# Substitutions in a minibinder against CutA

The target is the divalent-cation tolerance protein CutA from Cyanophyceae.

Target sequence: MDDKTTPDTLAVVMTTVGSEAEAHRLAHTLVAERYVACAQVLPGITSYYRWQGSLQTDAEFLILLKLPATAYPRLEQRLRELHPYAEPEILALAATQVSTTYLAWARDQVG

Starting binder sequence: SMSDAEIIRETKRVLRRYRKAARDLGIPPRLTRNNSYFAEEYIKALRKAEDPEEKRELKEKMRRVIRKMERAIREAEEAAAQ

Co-folded model of the target and the binder:
């Protein structure tokens, strides 16, 4: 891993699923298996997207995952295995600032 | 491990069952569209691939989508049995 391209901070990773049961399964599994320090499930989102030329709207669940940014590759691999979609939306955002003690706690939860 | 022909046949077999379950038992539309589309795209890509590493990666994606479709079928069947 090239240290210059992976900042030593917290990452927030976003993904979506179409059912509450799937969202809870992902969140529970990823925390229990120590891929993320924290997972939050947000119900009640509506996803708008085009499919074969027409506008679609679907109810979905947003999942926010918090982990050390350096641990993202391991999370992505596991998340792709667990996620119900063949090619899921997975976005990782690096925090520009995070409290030192929170990041230390997060590091202790992952691995 | 499975030959190209074997995994293509298995993917098609599971995809047929998946589409039937989606119609008959109600698999969520975005889940159905995503898995069906990429299952087809992986088959097309494997038939054209010549690089052994590319084939290996495609077969892994195909095995994964098979498992995901089978799980969705099982969950839809279980829900219908209630």
């Amino acid at each position: 891993m090239d240290d210059k391209t992976t900042p030593d901070t917290l990452a927030v990773v976003m993904t979506t699923v179409g059912s509450e049961a799937e969202a809870h399964r992902l969140a529970h599994t990823l925390v229990a298996e120590r891929y993320v320090a924290c997972a939050q499930v947000l119900p009640g989102i509506t996803s708008y997207y085009r499919w074969q030329g027409s506008l679609q709207t679907d109810a979905e669940f947003l999942i926010l995952l918090k982990l050390p940014a350096t641990a993202y590759p391991r999370l992505e691999q596991r998340l792709r295995e667990l996620h119900p979609y063949a090619e899921p939306e997975i976005l990782a955002l690096a925090a520009t600032q995070v409290s030192t003690t929170y990041l230390a706690w997060a590091r202790d939860q992952v691995g | 491990s499975m030959s190209d022909a074997e995994i293509i046949r298995e993917t098609k077999r599971v995809l047929r069952r998946y589409r039937k379950a989606a119609r008959d038992l109600g698999i969520p539309p975005r889940l159905t569209r995503n898995n069906s589309y990429f299952a087809e795209e992986y088959i097309k890509a494997l038939r054209k691939a010549e690089d052994p590493e590319e084939k290996r990666e495609l077969k892994e994606k195909m095995r994964r989508v098979i498992r995901k479709m089978e799980r969705a079928i099982r969950e839809a069947e279980e829900a219908a049995a209630q």

The site centres on a CutA helix end and the following loop, Arg80 to Glu87, which offer backbone groups for hydrogen bonding. Nearby lie the target's aromatic Tyr49 and Trp51 and acidic Glu22, Asp58 and Glu60. The 82-residue binder meets this surface with helices 2 and 3.

All structures and effects on binding are computed rather than measured, so they may be mistaken. Each mutant is compared with the parent, the best design up to that point.

## 1. V65L

Binder Val65, in helix 3, rests against target Ala86. Leucine is expected to leave affinity about the same, and the parent stays. Leu65 still touches Ala86 and binder Arg64 gains contact with target Glu81, suggesting room for a larger side chain but little benefit.

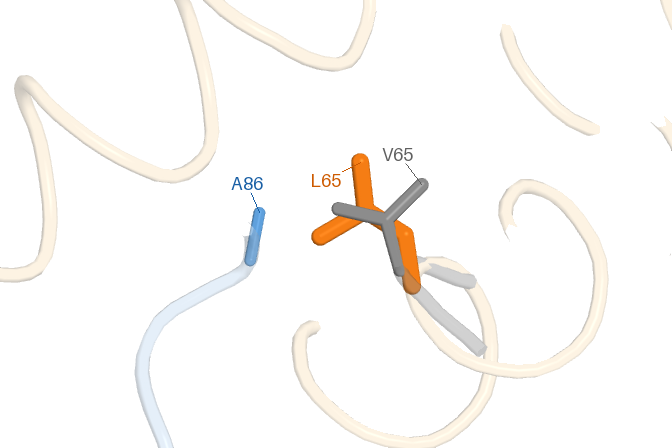
V65L beside target Ala86, with the old side chain gray, the new one orange and the target blue. Here and below, any dashes link polar atoms that lie close in one sampled model; the description keeps to bonds found in a majority of the models.

## 2. N34W

In helix 2, binder Asn34 touches target Tyr85 and hydrogen-bonds to the backbone of Ala86 and Glu87. The substitution is expected to reduce affinity. Trp34 lies against target Trp51 and Tyr85, but aromatic packing apparently cannot replace the lost backbone bonds.

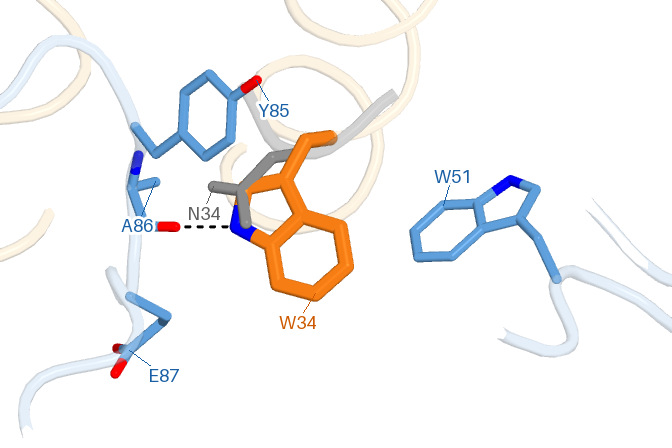
N34W with target Trp51, Tyr85, Ala86 and Glu87.

## 3. A5E and E70R

Neither binder Ala5 in helix 1 nor Glu70 in helix 3 has a lasting contact with CutA. No appreciable change in affinity is expected, so the parent is retained. The new side chains also stay off the target, which probably explains the tolerance.

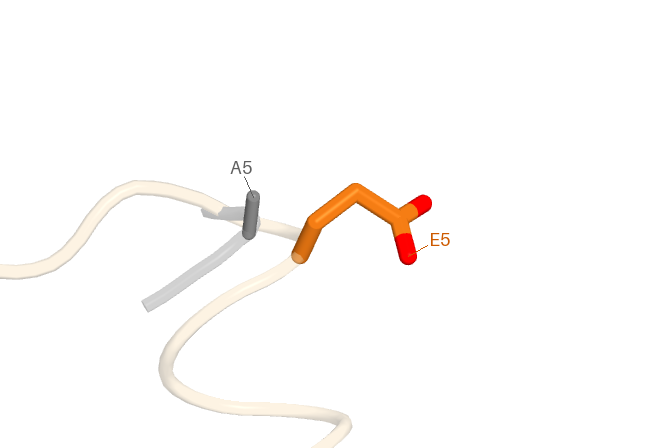
A5E, with no target residue near enough to draw.

## 4. N34D and K68M

Binder Asn34 bonds to the target loop's backbone, while Lys68 in helix 3 bonds to that of target Arg80, His83 and Tyr85. Together the substitutions are expected to reduce affinity greatly. The mutant cannot be placed reliably on CutA. Both changes remove hydrogen-bond donors, a plausible cause, though their shares cannot be separated.

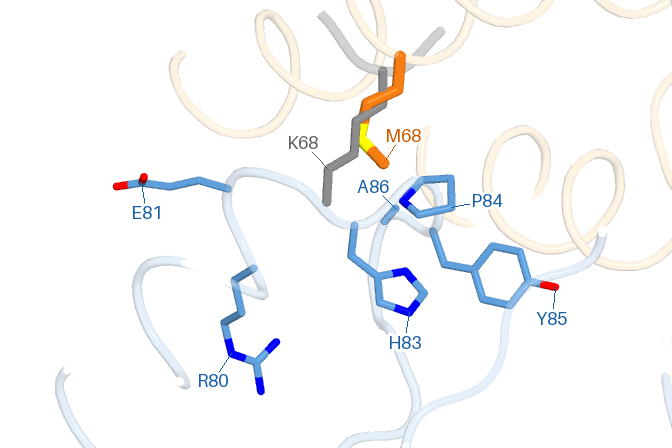
K68M with target Arg80, His83, Pro84 and Tyr85.

## 5. L31R

Binder Leu31, in helix 2, sits against target Pro84 and Tyr85. Arginine is expected to enhance affinity, and this mutant becomes the parent. Arg31 keeps both contacts. Elsewhere, binder Pro29 reaches target Asp58, while binder Arg71 loses its salt bridge to target Glu22. Arginine's long stem may preserve packing while its charge suits the acidic surroundings.

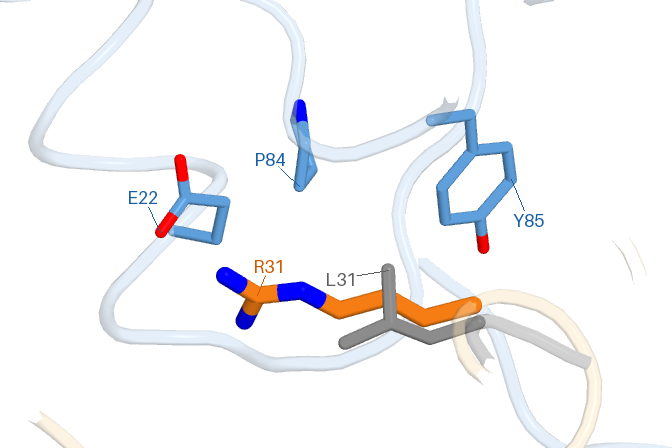
L31R with target Glu22, Pro84 and Tyr85.

## 6. N34Y

Tyrosine replaces binder Asn34, the partner of the target backbone at Ala86 and Glu87. A reduction in affinity is expected. The ring touches target Trp51 and Tyr85 without making those bonds, which suggests that the small amide fits this loop better.

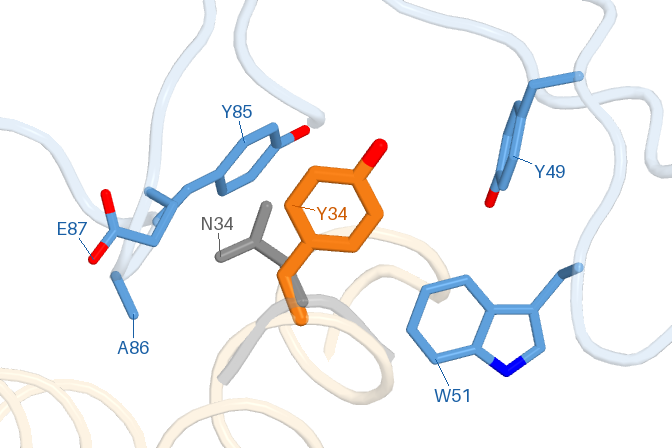
N34Y among target Tyr49, Trp51, Tyr85, Ala86 and Glu87.

## 7. K68R

Binder Lys68 hydrogen-bonds to the backbone of target Arg80, His83 and Tyr85. Arginine here is expected to reduce affinity sharply. It keeps those bonds and adds packing with target Pro84 and Ala86, so the contacts do not explain the result. Possibly lysine's compact ammonium group suits the carbonyls at this helix end better than a broad guanidinium does.

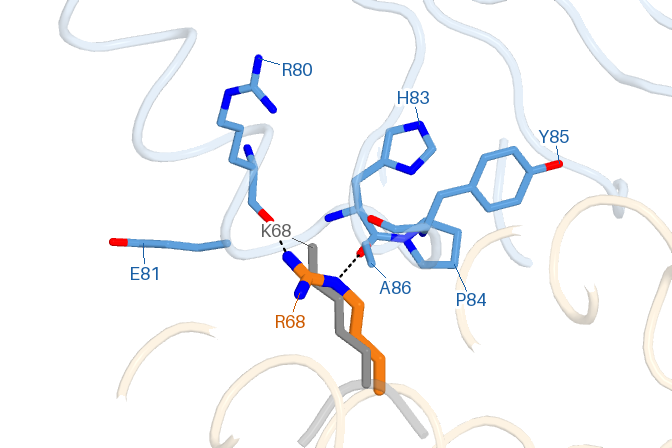
K68R with target Arg80, His83, Pro84, Tyr85 and Ala86.

## 8. N34W

Tryptophan again replaces binder Asn34, which bonds to target Ala86 and Glu87, now in the parent carrying Arg31. The expected reduction in affinity is large. Trp34 touches target Trp51, Tyr85 and Glu87 and bonds to the Glu87 backbone, but not to Ala86. An indole probably cannot reproduce the bonding of an amide, which both donates and accepts.

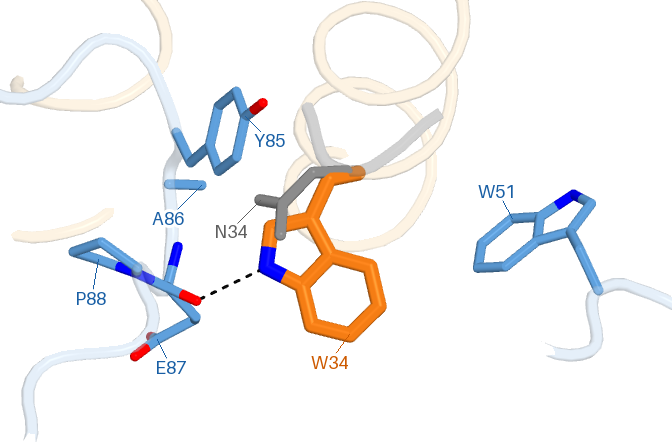
N34W with target Trp51 and Tyr85 through Pro88.

## 9. P28E

Binder Pro28, in the loop before helix 2, touches target Gly18. The substitution is expected to enhance affinity and joins L31R in the parent. Glu28 contacts target Gly18 and Ser19 and hydrogen-bonds to Ser19, which may anchor this edge of the interface. Binder Arg71 also regains its salt bridge to target Glu22, while binder Pro29 leaves target Asp58.

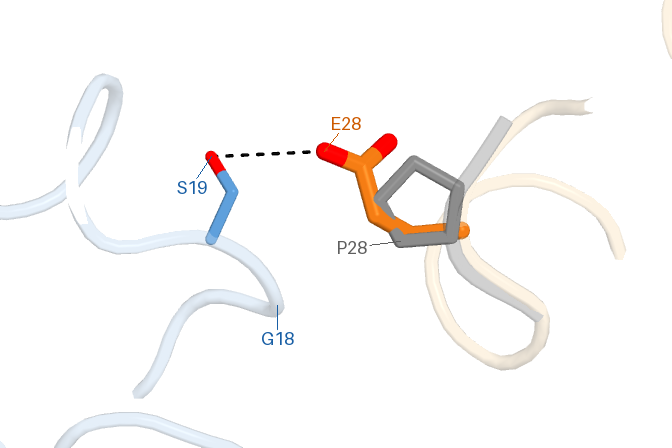
P28E beside target Gly18 and Ser19.

## 10. E28Y

Binder Glu28 touches target Gly18 and bonds to Ser19. With tyrosine in its place, affinity is expected to fall. Tyr28 keeps the Gly18 contact, reaches target Asp58 and bonds to the backbone of target Ala59. These additions seem not to repay the loss of Ser19.

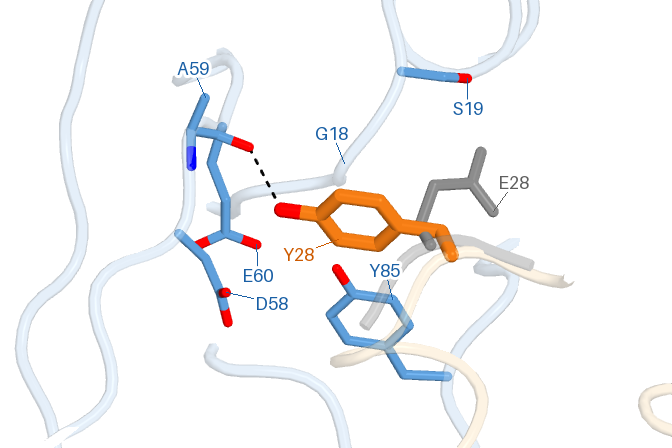
E28Y with target Gly18, Ser19, Asp58 and Ala59.

## 11. Y37L and K68Y

Binder Tyr37, in helix 2, leans on target Trp51, and binder Lys68 bonds to the target's helix end. This pair is expected to reduce affinity substantially. Leu37 still meets Trp51, but Tyr68 retains only the backbone bond to target Arg80, and the binder's bonds to target Ser19 and Glu22 disappear. Losing lysine is a likely cause, although Y37L may contribute.

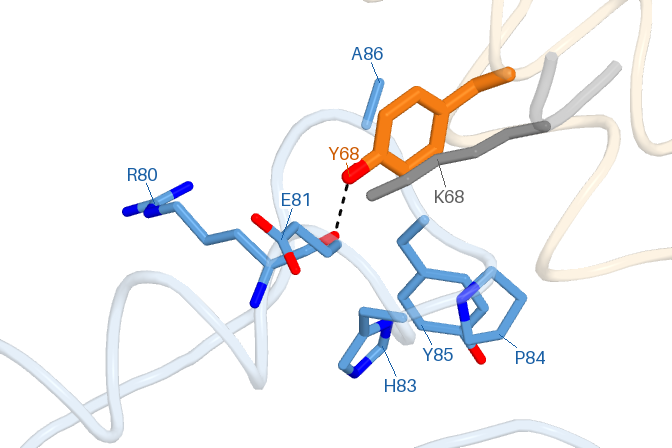
K68Y with target Arg80, His83, Pro84, Tyr85 and Ala86.

## 12. E28K and R31L

Binder Glu28 bonds to target Ser19, and binder Arg31 lies along target Pro84 and Tyr85. Reduced affinity is expected for the double mutant. Leu31 preserves the packing, while Lys28 leaves Ser19 and bonds to the target Gly18 backbone. Binder Arg33 loses a salt bridge to target Asp58. Both substitutions remove previously favorable residues, so either could matter.

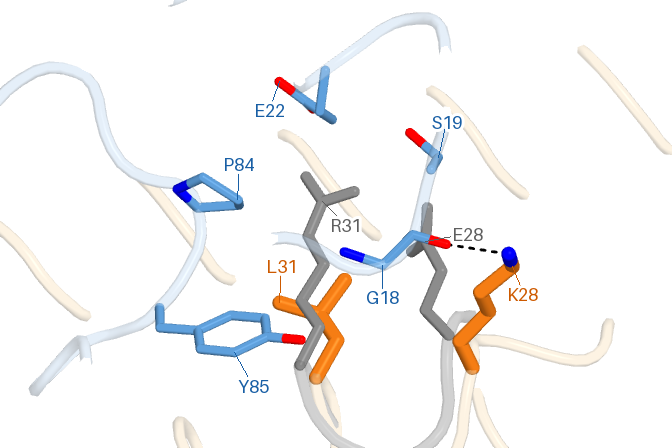
R31L and E28K with target Gly18, Ser19, Glu22, Pro84 and Tyr85.

## 13. N34T

Binder Asn34 touches target Tyr85 and bonds to the adjoining backbone. Threonine is expected to reduce affinity. Thr34 contacts only target Trp51. Although polar, its short, branched side chain probably cannot reach the loop backbone.

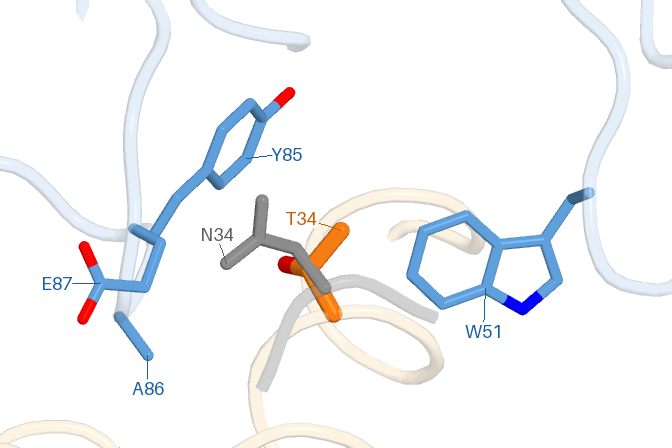
N34T with target Trp51, Tyr85, Ala86 and Glu87.

## 14. R30L and K68I

Binder Arg30, in helix 2, touches target Tyr49 and Tyr85 and forms a salt bridge with Glu60, while binder Lys68 bonds to the target's helix end. Affinity is expected to drop steeply. Leu30 meets target Asp58 and Glu60 with no charge to offer, and Ile68 merely touches target Pro84. Lost polar interactions at either position could be responsible.

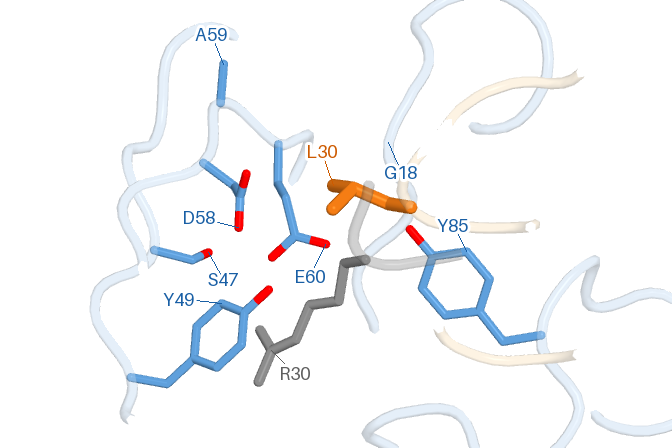
R30L with target Tyr49, Asp58, Glu60 and Tyr85.

## 15. K68N

Asparagine replaces binder Lys68, the backbone partner of target Arg80, His83 and Tyr85. This is expected to reduce affinity. Asn68 touches target Pro84 and bonds only to His83, and binder Lys61 gains a salt bridge to target Glu87. The neutral amide is probably too short to do lysine's job.

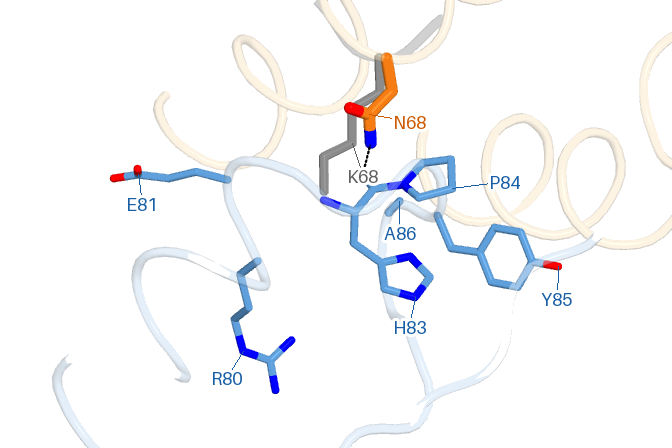
K68N with target Arg80, His83, Pro84 and Tyr85.

## 16. Y37I and K68S

Binder Tyr37 contacts target Trp51, and binder Lys68 reaches the backbone around target His83. A large reduction in affinity is expected from this combination. No dependable bound arrangement emerges, leaving the new contacts unknown. Serine presumably lacks the necessary reach, but the effect of Y37I is not isolated.

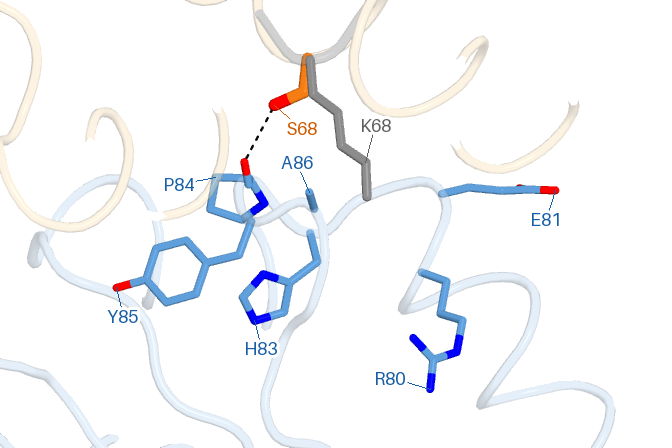
K68S with target Arg80, His83, Pro84 and Tyr85.

## 17. N35W

In helix 2, binder Asn35 bonds to the backbone of target Pro84 and Ala86 and touches Tyr85. Tryptophan is expected to reduce affinity severely, and the binder's placement becomes uncertain. The bulky ring likely both removes the amide's bonds and crowds the target loop.

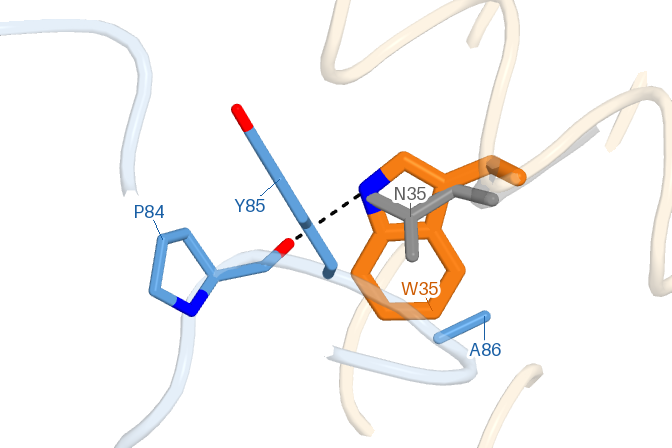
N35W with target Pro84, Tyr85 and Ala86.

## 18. E28R and K61A

Binder Glu28 bonds to target Ser19, while binder Lys61, in helix 3, only grazes target Glu87. The pair is expected to reduce affinity greatly. Arg28 trades Ser19 for a bond to the target Gly18 backbone, Ala61 makes no persistent contact, and binder Arg71 loses its bridge to target Glu22. Losing Ser19 may again matter, though K61A could add to the cost.

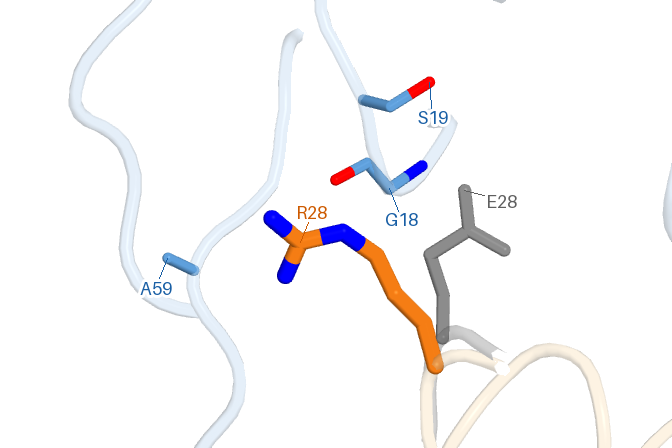
E28R with target Gly18, Ser19 and Ala59.

## 19. V65L and E75D

In helix 3, binder Val65 touches target Ala86, and binder Glu75 lies near the similarly charged target Glu22. The combination is expected to enhance affinity and is kept. Leu65 and Asp75 have the same neighbors as before, while binder Lys61 gains a salt bridge to target Glu87 and binder Arg64 touches target Glu81. The shorter aspartate may ease repulsion. V65L alone made little difference, but in an earlier parent, so the credit remains uncertain.

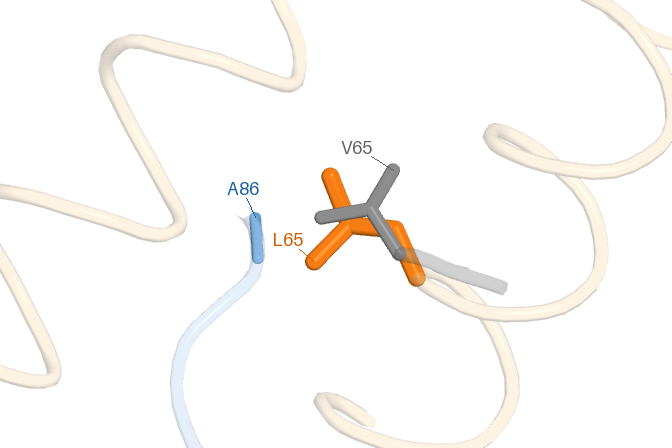
V65L beside target Ala86.

## The final design

The best design carries P28E, L31R, V65L and E75D. Together they are expected to enhance affinity greatly over the start, and the interface is modelled with confidence.

Final binder sequence: SMSDAEIIRETKRVLRRYRKAARDLGIEPRRTRNNSYFAEEYIKALRKAEDPEEKRELKEKMRRLIRKMERAIRDAEEAAAQ

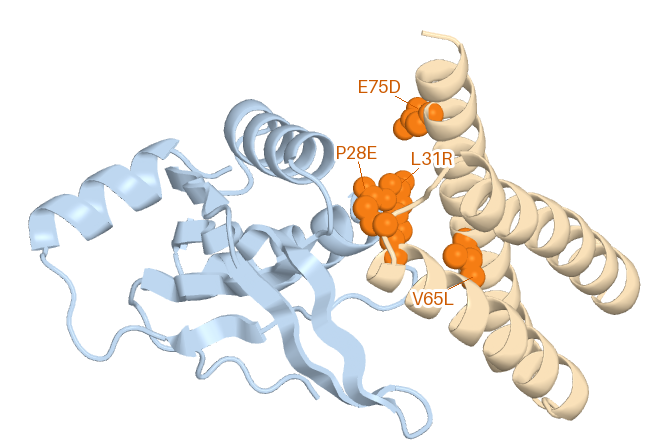
The final complex, with CutA pale blue, the binder pale orange and side chains that differ from the start as orange spheres.

## What CutA wants from a binder

The predictions favor closely fitted polar side chains against the target backbone from Arg80 to Glu87: binder Asn34, Asn35 and Lys68. Around them, binder Arg30, Arg31 and Arg33 combine packing with salt bridges, to target Glu60, Glu22 and Asp58 respectively in the final model. Glutamate is favored at binder position 28, where it bonds to target Ser19.

Binder Tyr37 covers target Trp51, and binder Phe38 and Leu65 cover target Ala86, although no mutant shows that these exact side chains are required. Leu65 and Asp75 are favored as a pair.

On the binder, the predictions argue against aromatic residues or threonine at 34, tryptophan at 35, tyrosine and perhaps positive charge at 28, and every tested replacement for Lys68, even arginine.